# A nanobody against a halobacterial DUF402 protein

Our target is a DUF402 domain-containing protein from Halobacteria: MVGQFGPAVEDSVGIGHGKPDGRRIDLGPGSVTDVDGETVTVERELSGGGSYDALGVPKREGDVATTKFREGRWWYPTVYRGADGERRGTYVNVCTPLEVFPDEVRYVDLHVDVIKQADGTVERVDDDELDDAVEAGLVGEQLAAKARSVAAAVESAL

We begin with this nanobody: EVQLVESGGGLVQPGGSLRLSCAASGFLLYDDSMSWVRQAPGKGLEWVATYHDYQGYIDYVDSVKGRFTISRDNAKKSLYLQMNSLRAEDTAVYYCAKNKYDGNTYDYRGQGTLVTVSS

The site lies mostly on the target's strands. Basic Lys19 and Arg23 sit beside His17, Ile25 and Leu27, while Tyr52, Tyr76, Tyr80 and Tyr91 offer an aromatic surface. Helices contribute the acidic Asp53, Glu129 and Asp132.

Each chain is numbered sequentially, with no antibody scheme. All structures and binding outcomes here are computational predictions, not measurements.

## CDR3 and the basic patch

We start with Tyr101Met, replacing a CDR3 ring that rests against the target's Arg23, Arg24 and Ile25. The variant ranks worse, so we keep tyrosine. The prediction cannot place it reliably, leaving no contacts to explain why.

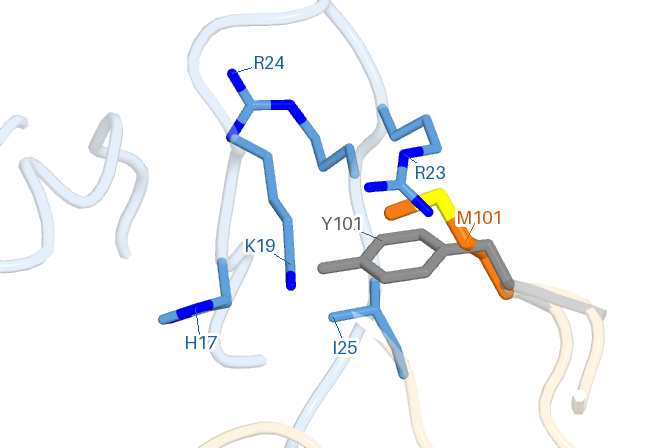
Tyr101Met overlaid on the earlier pose near target Arg23, Arg24 and Ile25, with the old side chain gray, the new one orange and target residues blue. Only one of the repeated predictions is pictured each time, with dashes for its possible hydrogen bonds; the text counts only contacts that most of the models share.

Tyr101Asp replaces that same ring with an acid. It ranks better and becomes our working design, the one we build on. Aspartate still touches the target's Arg23 and adds a salt bridge to it, so complementary charge probably outweighs the lost packing.

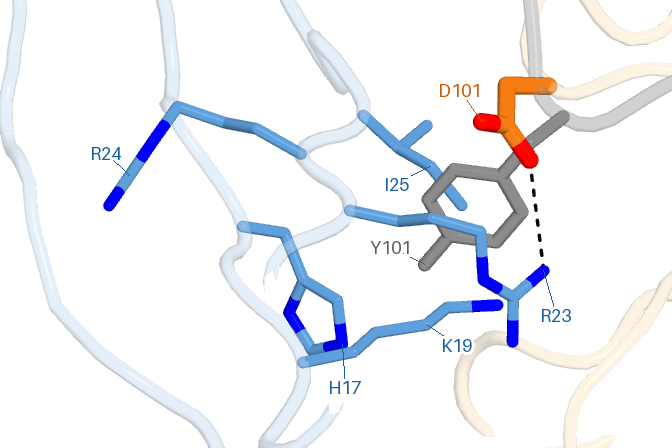
Tyr101Asp beside target Arg23, Arg24 and Ile25.

## CDR2 across the site

Tyr54His alters a CDR2 residue that packs against the target's His17 and Leu27 and hydrogen-bonds to Tyr76. It is predicted to be very damaging, and tyrosine stays. No dependable pose emerges, but a smaller, more polar ring may be unable to serve both roles.

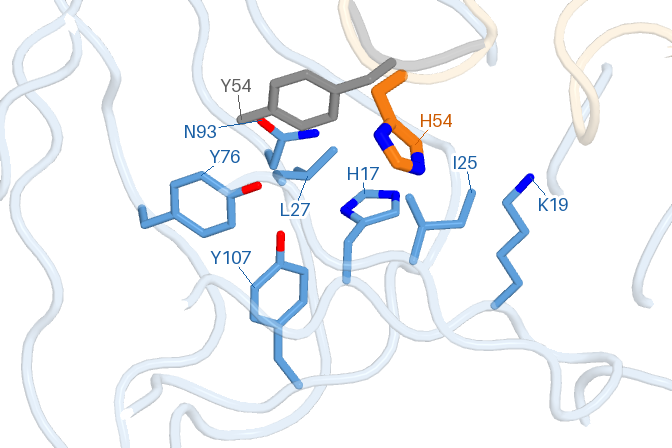
Tyr54His overlaid on the earlier pose, with target His17, Leu27 and Tyr76.

Next is Tyr51Arg, where the tyrosine lies against the target's Asp53 and hydrogen-bonds to it. This ranks worse and is dropped. Arginine does form a salt bridge with that aspartate, but the binder's Asp101 loses its packing against target Arg23. The charge pair seems a poor replacement for the ring's fit.

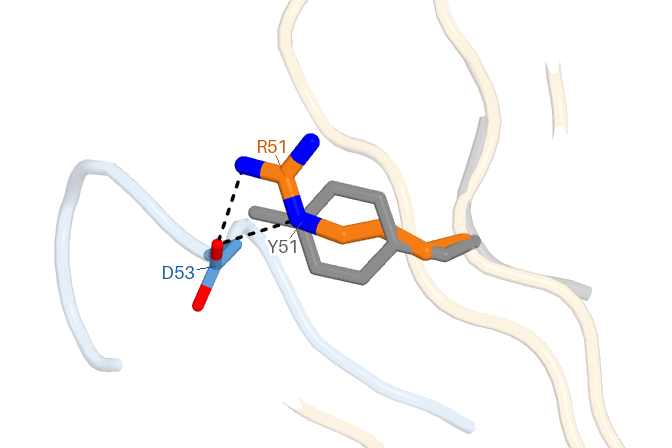
Tyr51Arg beside target Asp53.

In Gln55His, the outgoing glutamine hydrogen-bonds to the target's Tyr80 and Asn93 and touches Tyr91. The substitution is predicted to be advantageous, and we carry it forward. Histidine preserves those contacts, adding packing against Tyr80 and a backbone hydrogen bond with target Ala54. A polar ring plausibly suits neighbors that offer both aromatic surface and hydrogen bonds.

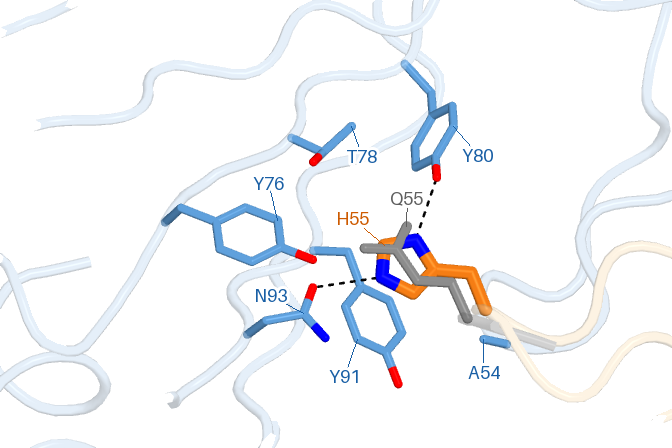
Gln55His among target Ala54, Tyr80, Tyr91 and Asn93.

## The acidic helical surface and the basic patch

Over in CDR1, Tyr30Pro removes a side chain that now touches the target's Glu129 and hydrogen-bonds to Asp132. It ranks worse than the working design, so Tyr30 remains. Proline still meets Glu129, but the missing hydrogen bond is a likely cost.

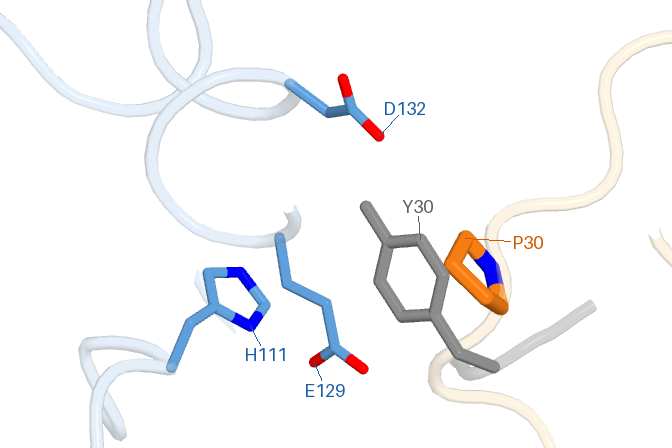
Tyr30Pro near target Glu129 and Asp132.

Asp53Gly concerns the binder's own Asp53, in CDR2, which forms a salt bridge with target Lys19. The variant ranks far worse and is set aside. Its pose is uncertain; perhaps losing the side chain leaves a gap and loosens the loop.

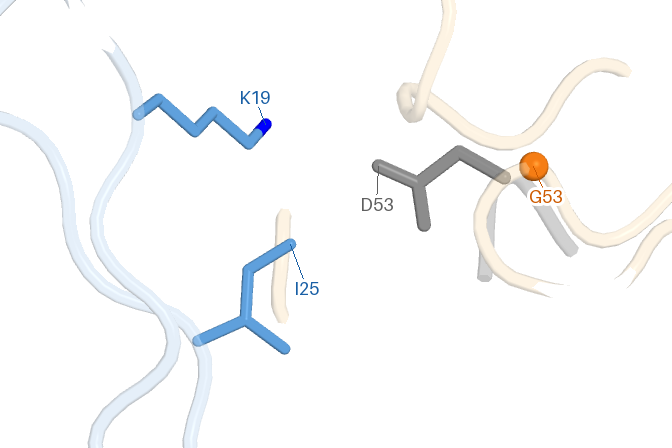
Asp53Gly near target Lys19 and Ile25.

Asp32Tyr also replaces a salt-bridging acid, this one in CDR1 and paired with target Arg23. The result ranks better and becomes the working design. Tyrosine lies against the arginine, suggesting that Arg23, already paired with the binder's Asp101, benefits from an aromatic neighbor.

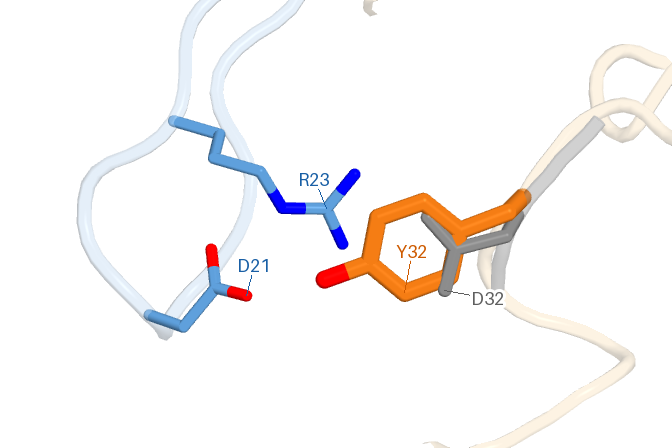
Asp32Tyr beside target Asp21 and Arg23.

## The aromatic surface

Back in CDR2, Tyr57Arg replaces a ring that contacts the target's Leu46, Tyr52 and Tyr80 and hydrogen-bonds to Tyr80. It ranks far worse, and we leave it behind. Without a trustworthy pose, we can only suspect that positive charge fits badly on this largely hydrophobic patch near target Arg44 and Lys59.

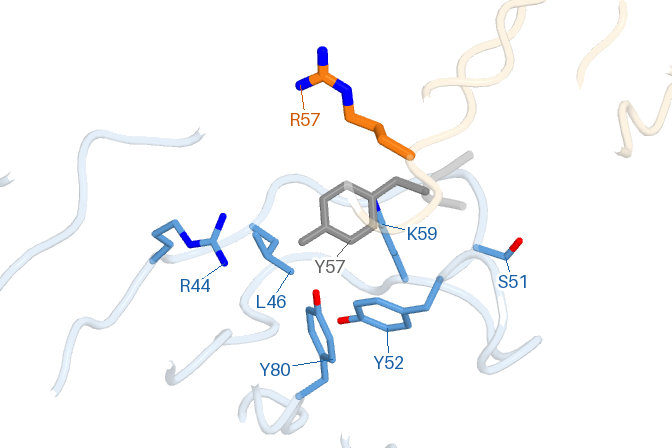
Tyr57Arg among target Arg44, Leu46, Tyr52, Lys59 and Tyr80.

His55Leu revisits the histidine that hydrogen-bonds to target Tyr80 and Asn93 while resting against Tyr80 and Tyr91. The substitution is predicted to be severely damaging, so histidine stays. The variant has no reliable placement, though leucine's inability to make side-chain hydrogen bonds is a plausible cause.

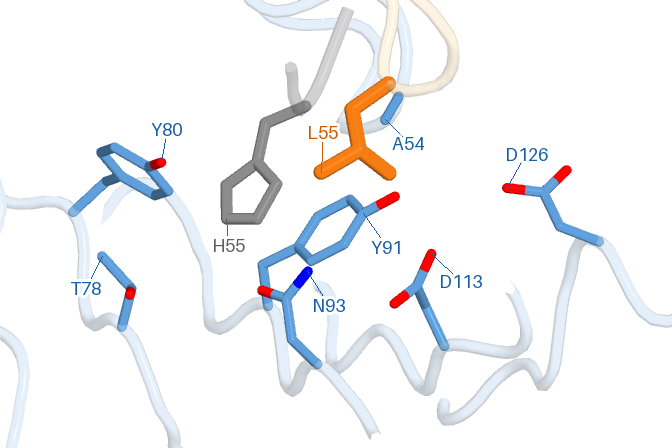
His55Leu overlaid on the earlier pose, with target Tyr80, Tyr91 and Asn93.

Now consider Tyr57Leu, at the ring touching target Leu46, Tyr52 and Tyr80. This ranks better, and we adopt it. Leucine keeps the packing against both tyrosines but gives up Leu46 and the hydrogen bond. Nearby, new hydrogen bonds link the binder's Ile58 backbone to target Lys59, and the binder's Asp59 to target Ser47. A smaller hydrophobic side chain may let this stretch settle closer.

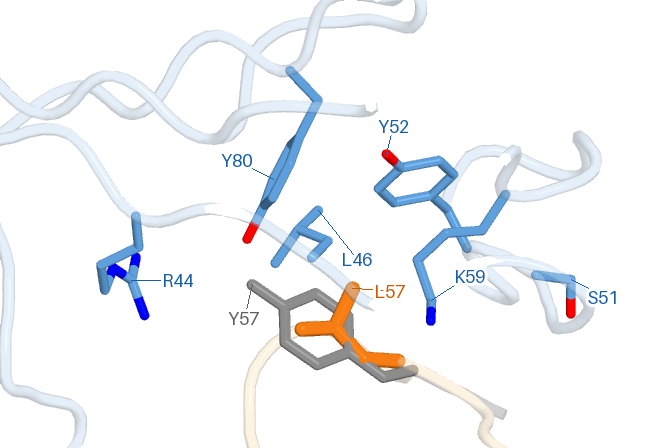
Tyr57Leu among target Leu46, Tyr52, Lys59 and Tyr80.

## CDR1 at the acidic surface

Tyr30Phe removes just the hydroxyl from the tyrosine that touches target Glu129 and hydrogen-bonds to Asp132. It is predicted to be damaging and is not kept. Phenylalanine contacts the target's His111, Glu129 and Asp132, but the hydrogen bond is gone, as is one from the binder's Asp31 backbone to target Lys19. Together with the proline trial, this suggests that the hydroxyl matters.

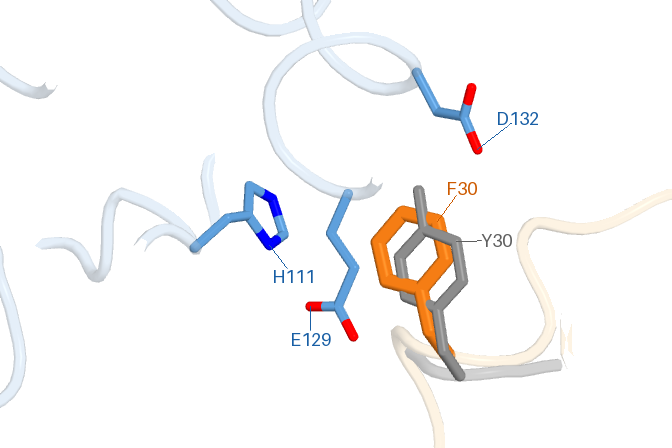
Tyr30Phe near target His111, Glu129 and Asp132.

## CDR2 and its neighbors

With Asp53Trp, we again replace the binder's acid paired with target Lys19. The variant ranks better and takes over as the working design. Tryptophan spreads across the target's His17, Lys19, Ile25 and Leu27. Meanwhile, binder Asp31 loses backbone hydrogen bonding to the basic patch, and binder Asp101 its packing against target Arg23. Broad packing apparently repays these losses and the salt bridge, which glycine could not do.

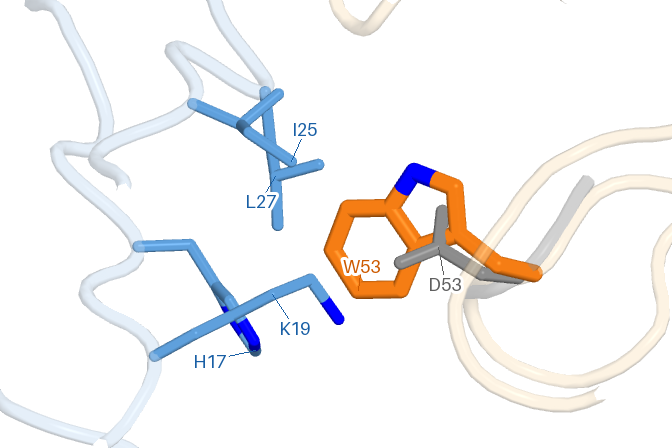
Asp53Trp among target His17, Lys19, Ile25 and Leu27.

Leu57Phe puts a ring where leucine sits against target Tyr52 and Tyr80. It ranks worse, so we retain leucine. Phenylalanine also reaches target Leu46, but hydrogen bonds from binder Ile58 to target Lys59 and binder Lys65 to target Gly48 disappear, along with binder Asp31's packing against target Lys19. The extra bulk probably displaces its neighbors.

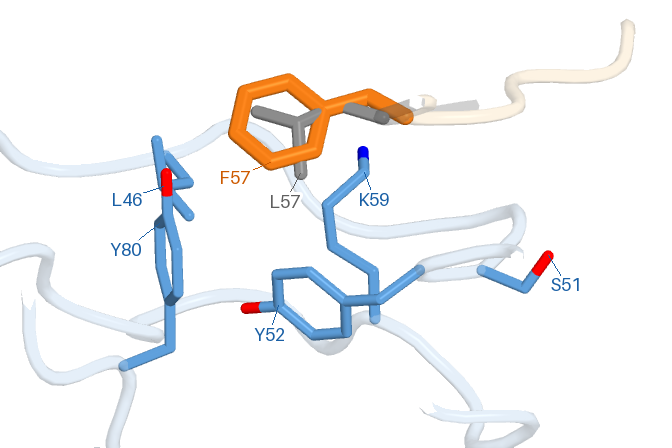
Leu57Phe among target Leu46, Tyr52, Lys59 and Tyr80.

Tyr51Asn shortens the side chain that packs against and hydrogen-bonds to target Asp53. It is predicted to be damaging, and tyrosine stays. Asparagine only grazes the aspartate, presumably for lack of reach.

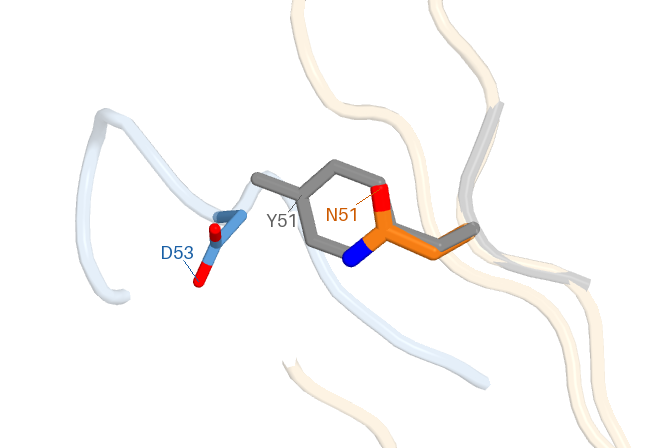
Tyr51Asn beside target Asp53.

## The whole interface

The best design carries Asp32Tyr + Asp53Trp + Gln55His + Tyr57Leu + Tyr101Asp and ranks far better than the start, with a confidently predicted interface.

Here is its sequence: EVQLVESGGGLVQPGGSLRLSCAASGFLLYDYSMSWVRQAPGKGLEWVATYHWYHGLIDYVDSVKGRFTISRDNAKKSLYLQMNSLRAEDTAVYYCAKNKDDGNTYDYRGQGTLVTVSS

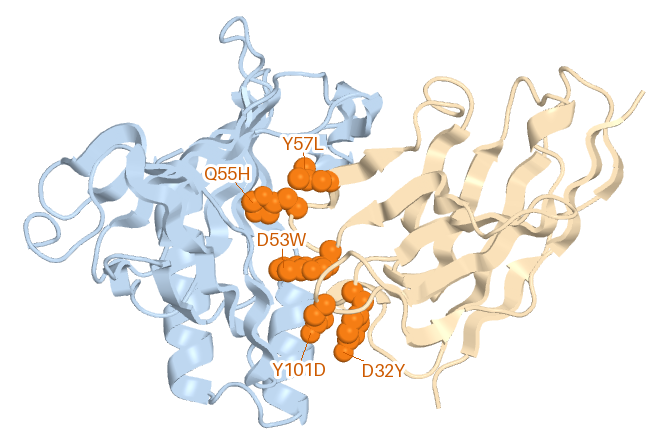
The final complex, with the target pale blue, the binder pale orange and side chains that differ from the start as orange spheres.

So what does this target want? The predictions favor an interface carried by CDR2: large aromatics at binder positions 53 and 54 over target His17 and Leu27, a hydrogen-bonding ring at 55, a compact hydrophobic residue at 57, and tyrosine at 51. The binder's Gly56 and Ile58, untested here, make backbone hydrogen bonds with target Asp53 and Ser51.

Around that core, the predictions favor tyrosine at binder position 30 to reach target Asp132, and an aromatic at 32 with an acid at 101 to share target Arg23. In the binder, they disfavor arginine at 51 or 57, glycine at 53, leucine at 55, shorter side chains at 51 or 54, and losing the hydroxyl at 30.